The starting design was a nanobody (VHH) modelled against a mostly helical patch of MlaB, a lipid asymmetry maintenance protein from Enterobacteriaceae, with all three CDRs in contact.

MlaB sequence: MSASLRWARQGETLNLEGVLEEQTLRPLWDARAEVSRDLRYIALQGLERVDTAGLALLVHLVALASSSGQSVTISGVSPSLQTLARLYNLPSGAFPTDGL

Starting nanobody: QVQLQESGGGLVQPGGSLRLSCAASGFPLEFSVMSWVRQAPGEGREWVSSIMALVGITYYADSVKGRFTIARDNVKNTLYLLMDSLKSDDTAVYYCAKTALPGGADGGYAYWGQGTQVTVSS

A model of the two together, with the target as the first chain:
Amino acid sequence: MSASLRWARQGETLNLEGVLEEQTLRPLWDARAEVSRDLRYIALQGLERVDTAGLALLVHLVALASSSGQSVTISGVSPSLQTLARLYNLPSGAFPTDGL
Amino acid sequence: QVQLQESGGGLVQPGGSLRLSCAASGFPLEFSVMSWVRQAPGEGREWVSSIMALVGITYYADSVKGRFTIARDNVKNTLYLLMDSLKSDDTAVYYCAKTALPGGADGGYAYWGQGTQVTVSS
Repeated sequence: MSASLRWARQGETLNLEGVLEEQTLRPLWDARAEVSRDLRYIALQGLERVDTAGLALLVHLVALASSSGQSVTISGVSPSLQTLARLYNLPSGAFPTDGL
Repeated sequence: QVQLQESGGGLVQPGGSLRLSCAASGFPLEFSVMSWVRQAPGEGREWVSSIMALVGITYYADSVKGRFTIARDNVKNTLYLLMDSLKSDDTAVYYCAKTALPGGADGGYAYWGQGTQVTVSS
């Protein structure tokens, strides 16, 4: 059974939908420089599942945008993703949620 | 097919240093959380260290913090454990593992190597 990841930029927002896992993330990884350009918001409301590799990719996108001087906010974080991020005790700013 | 091969173990004196390597094949190490786990004779497995390989975020058990350094080379698909200030308590077989979480909290070490013996003589 195959799963898929879909995304779209709308202005300064990146919207992710579907499954963000080790087996689905490669196309987004390949597009990371383009996707992170002028990025200010990552909206995760459409994500169904995310694993550790997906979390690592999100952290990387934030780091790429931050190295270009952008401040990024992540929204729509599911309870399971929030739990995963807390288990990794990520450094401040690595997974910047807006407090939702 | 996923394979993990550890190497670099040996006999050292207390206070000595060793570098362990783990060659990974069959999956891209860079998208994985990789761990070192050790097992002393007659003991259960003890988590040592983990790395979120894509971004380089590292985690250590309290017993090794400040003495051991986990590292990786994503191009060579290889995991490392640099061990300094070795003590007799560090004597164990060291395994590398592909895992979902640092510390093995979910018990989910999906793949294991054969292990490499580290012996710290007293």

Numbering is sequential along each chain, with no antibody scheme. MlaB's Tyr88 was the hub, surrounded by the binder's Val33, Met52, Tyr59, Leu101 and Pro102. Binder Phe31 and Leu54 lay against target Trp29, and binder Lys98 formed a salt bridge with target Glu22. All structures and binding effects here were computed, not measured. Each design was built on, and compared with, the best one so far, called the template.

Once M52N and Y59L were made in CDR2, the predicted interaction was severely undermined. Met52 had rested on target Ala56 and Tyr88, while Tyr59 lay against Tyr88 and hydrogen-bonded to its backbone. The variant could not be placed reliably. Asparagine is shorter and more polar than methionine, and leucine has no hydroxyl, so either replacement could have been responsible.

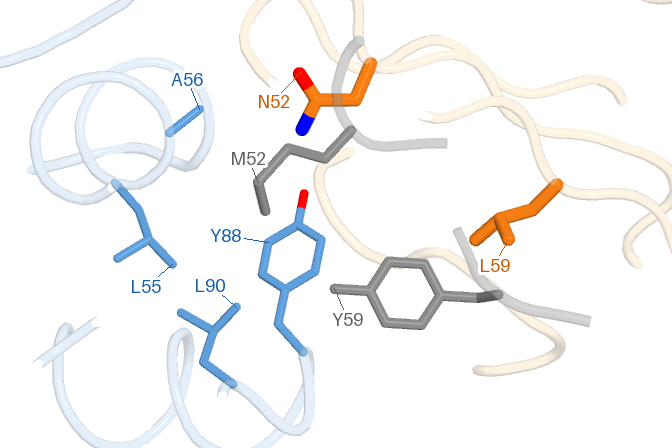
M52N and Y59L near target Ala56, Tyr88 and Leu90, with old side chains gray, new ones orange and target residues blue. Dashes in these pictures mark polar contacts in a single prediction; the discussion ignores those that don't recur across predictions.

The P28T variant's predicted affinity was maintained. Pro28 in CDR1 had no consistent contact, and threonine only grazed target Glu22 and Arg26, apparently too lightly to matter. The template kept its proline.

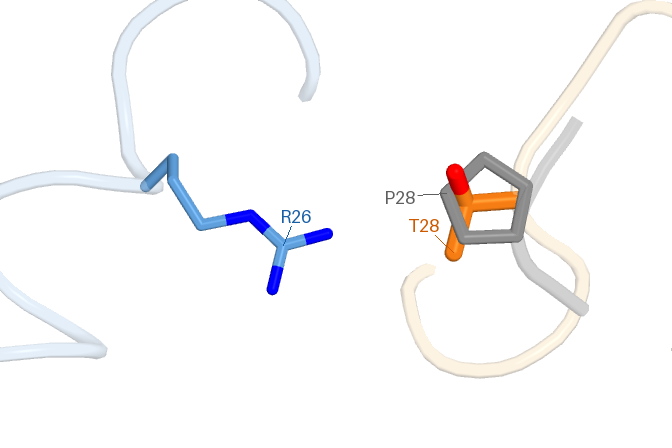
P28T beside target Arg26.

E30Y was a probable impairment in the model. Glu30 in CDR1 had merely brushed target Trp29, and the tyrosine variant had no dependable pose, so the contacts did not explain the loss.

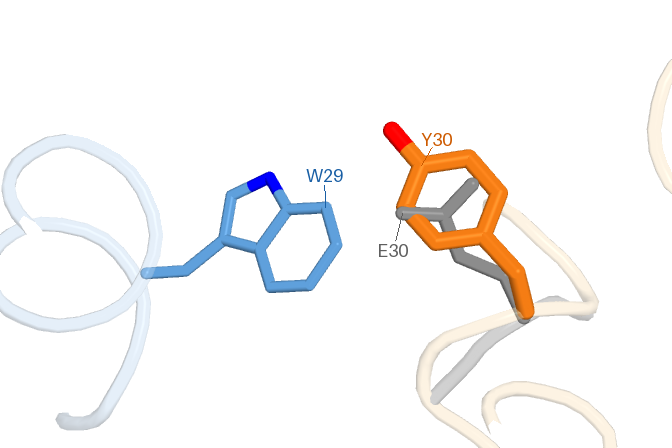
E30Y beside target Trp29.

In the M52V and P102Y variant, the computed bond with MlaB was far weaker than in the template. Met52 had contacted target Ala56 and Tyr88, and Pro102 in CDR3 also met Tyr88. No clear binding mode emerged. Valine may have lacked reach, or tyrosine may have disturbed the loop, but the effects could not be separated.

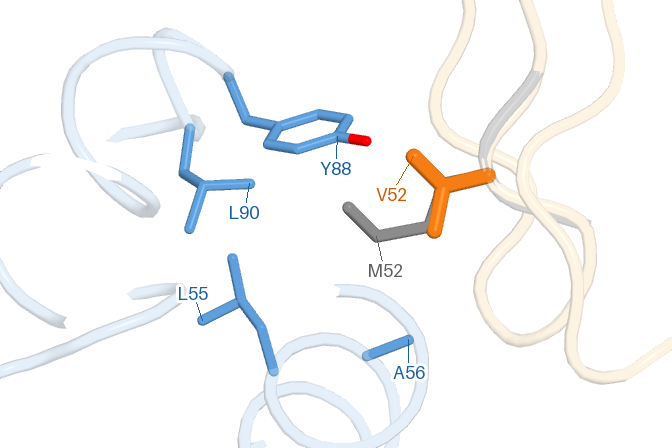
M52V laid onto the template's pose, near target Ala56, Tyr88 and Leu90.

With I57E in place, the modelled interaction was badly weakened. Ile57 in CDR2 had leaned on target Pro91, and the variant's position was uncertain. A charge was probably a poor substitute at this nonpolar contact.

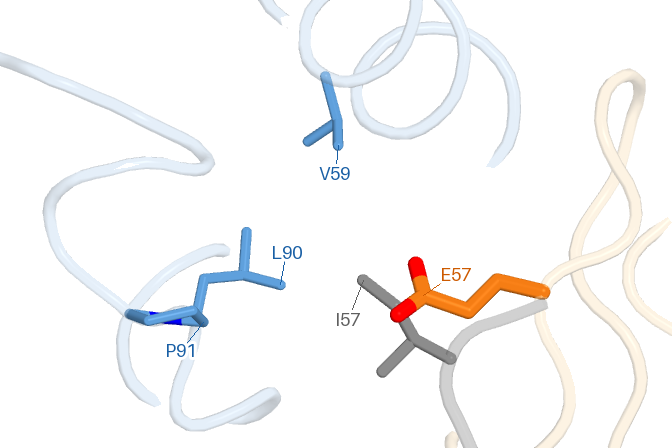
I57E near target Val59, Leu90 and Pro91.

The V33I variant's expected affinity decreased. Val33 in CDR1 had fitted against target Thr52 and Tyr88, whereas isoleucine gave no trustworthy placement. It adds just one carbon, which suggested little spare room.

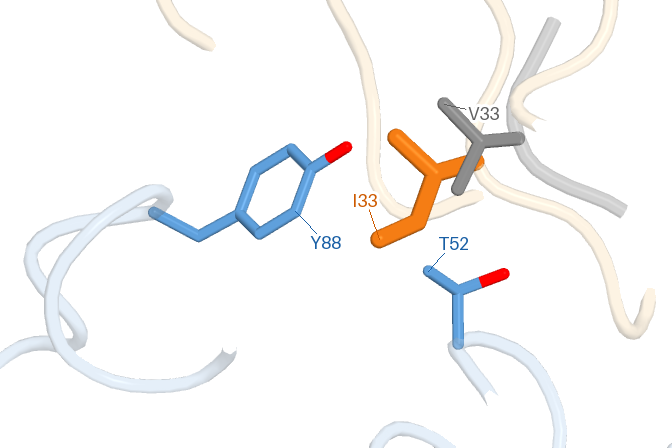
V33I beside target Thr52 and Tyr88.

L54I came out as a predicted setback for binding. Leu54 in CDR2 had sat against target Trp29 and Ala56, and the variant found no convincing fit. The two residues are isomers, so branching closer to the backbone was a plausible cause.

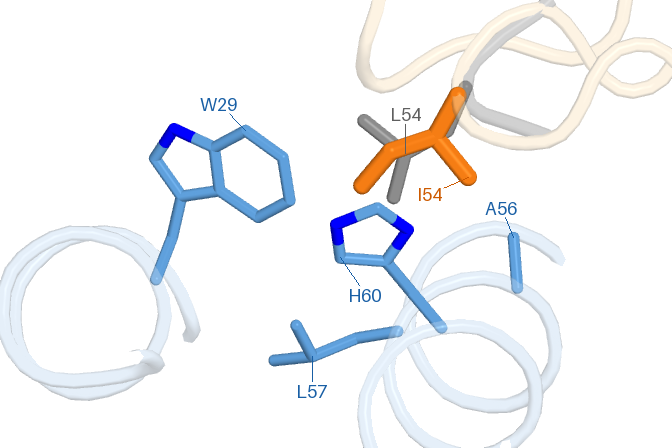
L54I among target Trp29, Ala56, Leu57 and His60.

In the P102F variant, predicted binding was weaker than in the template. Proline had rested on target Tyr88, and the phenylalanine design could not be positioned with confidence. Proline's compact ring and restricted backbone may both have helped CDR3 fit.

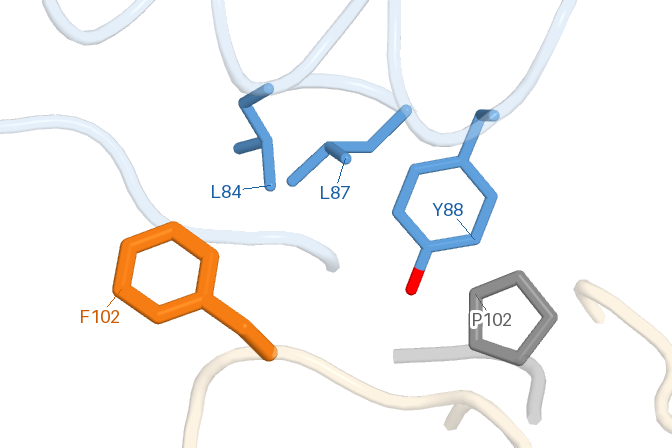
P102F laid onto the template's pose, near target Leu84, Leu87 and Tyr88.

Once G104R was made, the predicted interaction was strengthened, and this design became the template. Neither glycine nor arginine at this CDR3 position touched MlaB consistently, so the contacts left the gain unexplained. An effect on loop flexibility or overall charge was possible.

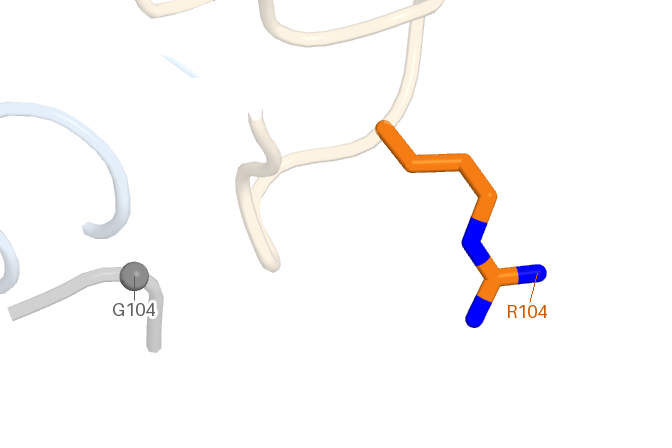
G104R with the earlier binder laid onto the new pose and no target residue close enough to draw.

On the new template, the P28T variant's computed affinity was about the same, and the replacement was not kept. Proline now skimmed target Glu22 and Arg26, and threonine did no more than that.

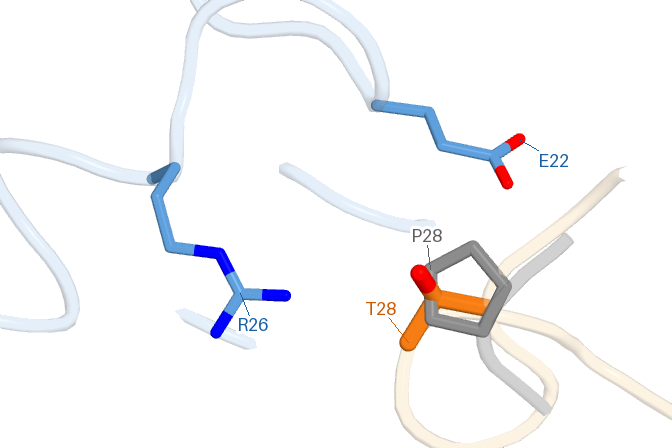
P28T near target Glu22 and Arg26.

P28D with D106S was a probable improvement in the model, and both were carried forward. Asp28 turned a glancing contact into a salt bridge with target Arg26, something neutral threonine could not offer. Position 106 in CDR3 had no stable contact before or after. The new charge pair was the likelier explanation, though neither replacement was tested alone.

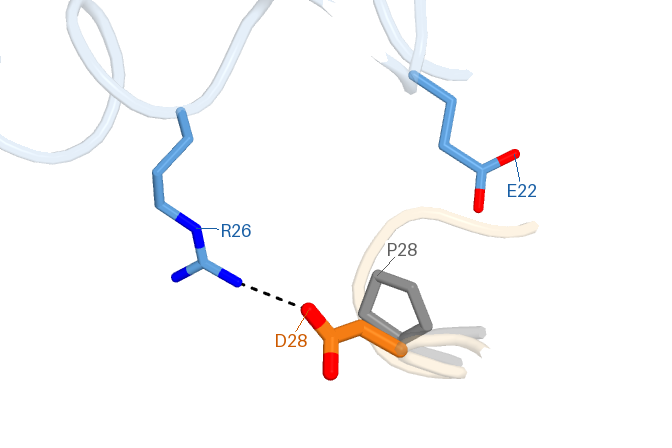
P28D near target Glu22 and Arg26.

In the L54F and P102I variant, the modelled bond was much weaker than in the template. Phe54 kept target Trp29 and Ala56 and also reached Leu25, Leu57 and His60, while Ile102 met target Leu87 as well as Tyr88. Broader contact therefore did not mean a better fit. Crowding by the ring or loss of proline's rigidity might have outweighed it.

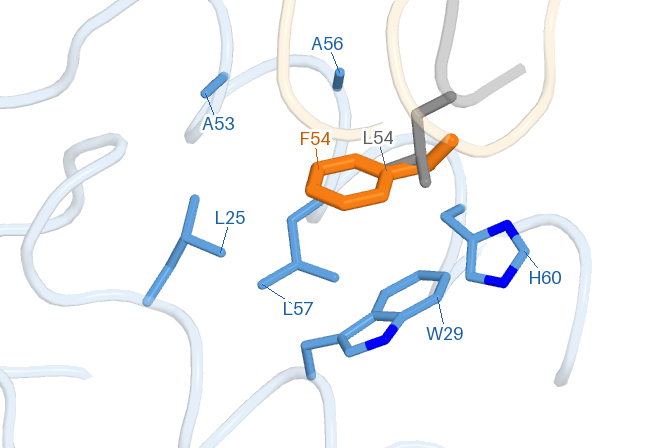
L54F among target Leu25, Trp29, Ala56, Leu57 and His60.

After S32Y and P102F were introduced, the predicted interaction was heavily undermined. Ser32 in CDR1 had only grazed target Glu22, Pro102 had lain against target Tyr88, and the variant had no reliable pose. P102F had already hurt an earlier template, and a bulky Tyr32 may have added to the damage.

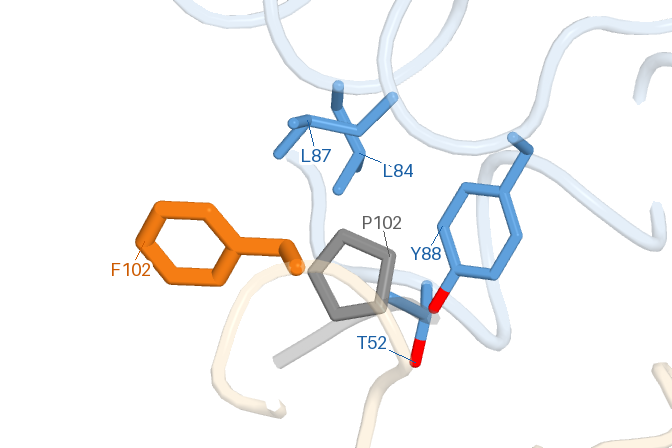
P102F near target Thr52, Leu84, Leu87 and Tyr88.

The A100G variant's predicted affinity increased, making it the template. In the preceding template, Ala100 in CDR3 only brushed target Thr52 and no longer showed the starting design's backbone hydrogen bond to target Tyr88. Gly100 regained that bond, perhaps because dropping the methyl group let the backbone settle into position.

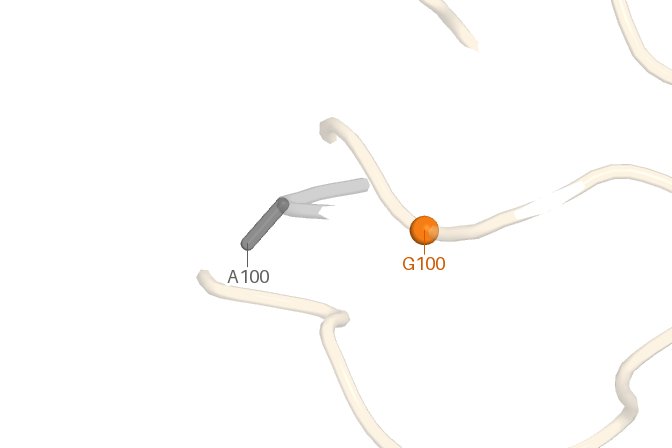
A100G with the earlier binder laid onto the new pose and no target residue near enough to show.

P102Y alone was a probable impairment of modelled binding. Tyrosine gave up proline's contact with target Tyr88 and scarcely reached Leu87. The binder's Gly100 also lost its hydrogen bond, and Leu101 came away from target Leu87, suggesting that proline held this whole stretch in shape.

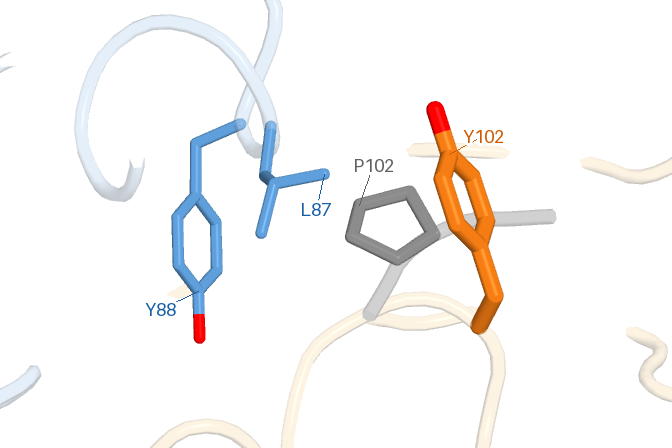
P102Y beside target Leu87 and Tyr88.

In the L101F variant, the computed bond with MlaB was stronger than in the template, and the replacement was kept. Phenylalanine retained this CDR3 position's contacts with target Leu87 and Tyr88 and extended to Leu84. The larger ring probably covered that hydrophobic helix face more fully.

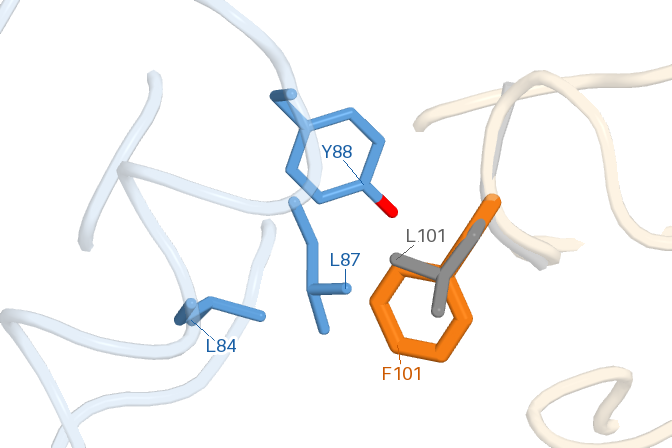
L101F against target Leu84, Leu87 and Tyr88.

Once V55M was made, the expected interaction was sharply weakened. Methionine in CDR2 kept valine's contacts with target Val59 and His60 and added Ala63, but binder Leu54 lost the contact it had by then made with His60. The longer side chain may have displaced its neighbour.

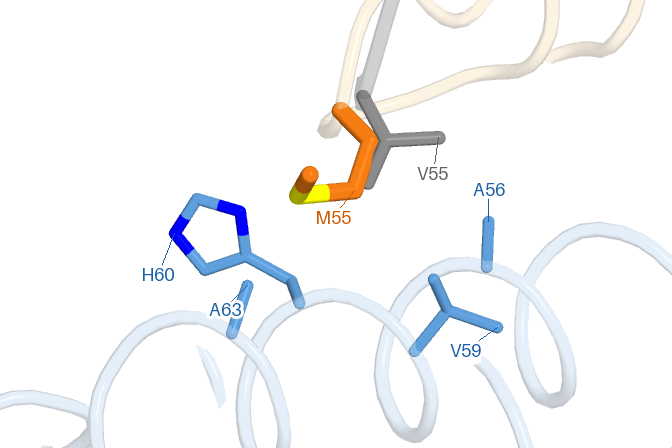
V55M near target Ala56, Val59, His60 and Ala63.

The best design overall carried P28D, A100G, L101F, G104R and D106S. It was predicted to bind far better than the starting nanobody, with a confidently modelled interface.

Final nanobody: QVQLQESGGGLVQPGGSLRLSCAASGFDLEFSVMSWVRQAPGEGREWVSSIMALVGITYYADSVKGRFTIARDNVKNTLYLLMDSLKSDDTAVYYCAKTGFPGRASGGYAYWGQGTQVTVSS

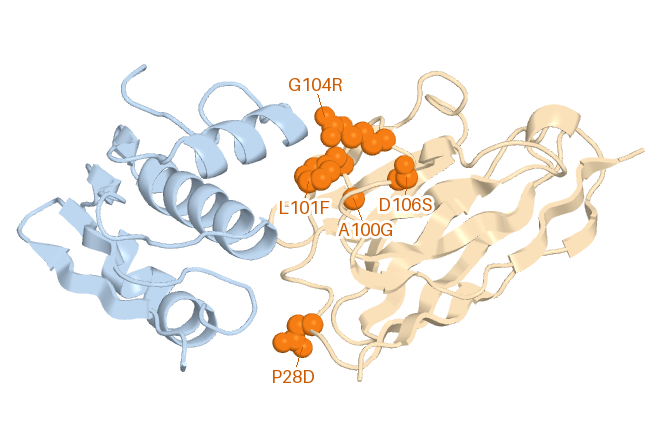
The final complex, with MlaB pale blue, the nanobody pale orange and side chains that differ from the start as orange spheres.

The predictions favored a binder that enclosed target Tyr88 with Val33, Met52, Tyr59, Phe101 and Pro102, with hydrogen bonds to it from Tyr59 and the Gly100 backbone. In CDR3, that meant glycine at 100, an aromatic ring at 101 and proline at 102. The binder's Phe31, Leu54, Val55 and Ile57 supplied nonpolar cover for target Trp29, Ala56, Val59, His60 and Pro91. Charges fitted where they had partners, with binder Asp28 facing Arg26 and Lys98 facing Glu22, while Arg104 was favored without any evident contact.

The predictions argued against aromatics at binder positions 30 and 102, a negative charge at 57, larger side chains at 33 and 55, and isoleucine at 54. Met52, Tyr59 and Ser32 also looked safest left alone, although they were only replaced in paired changes.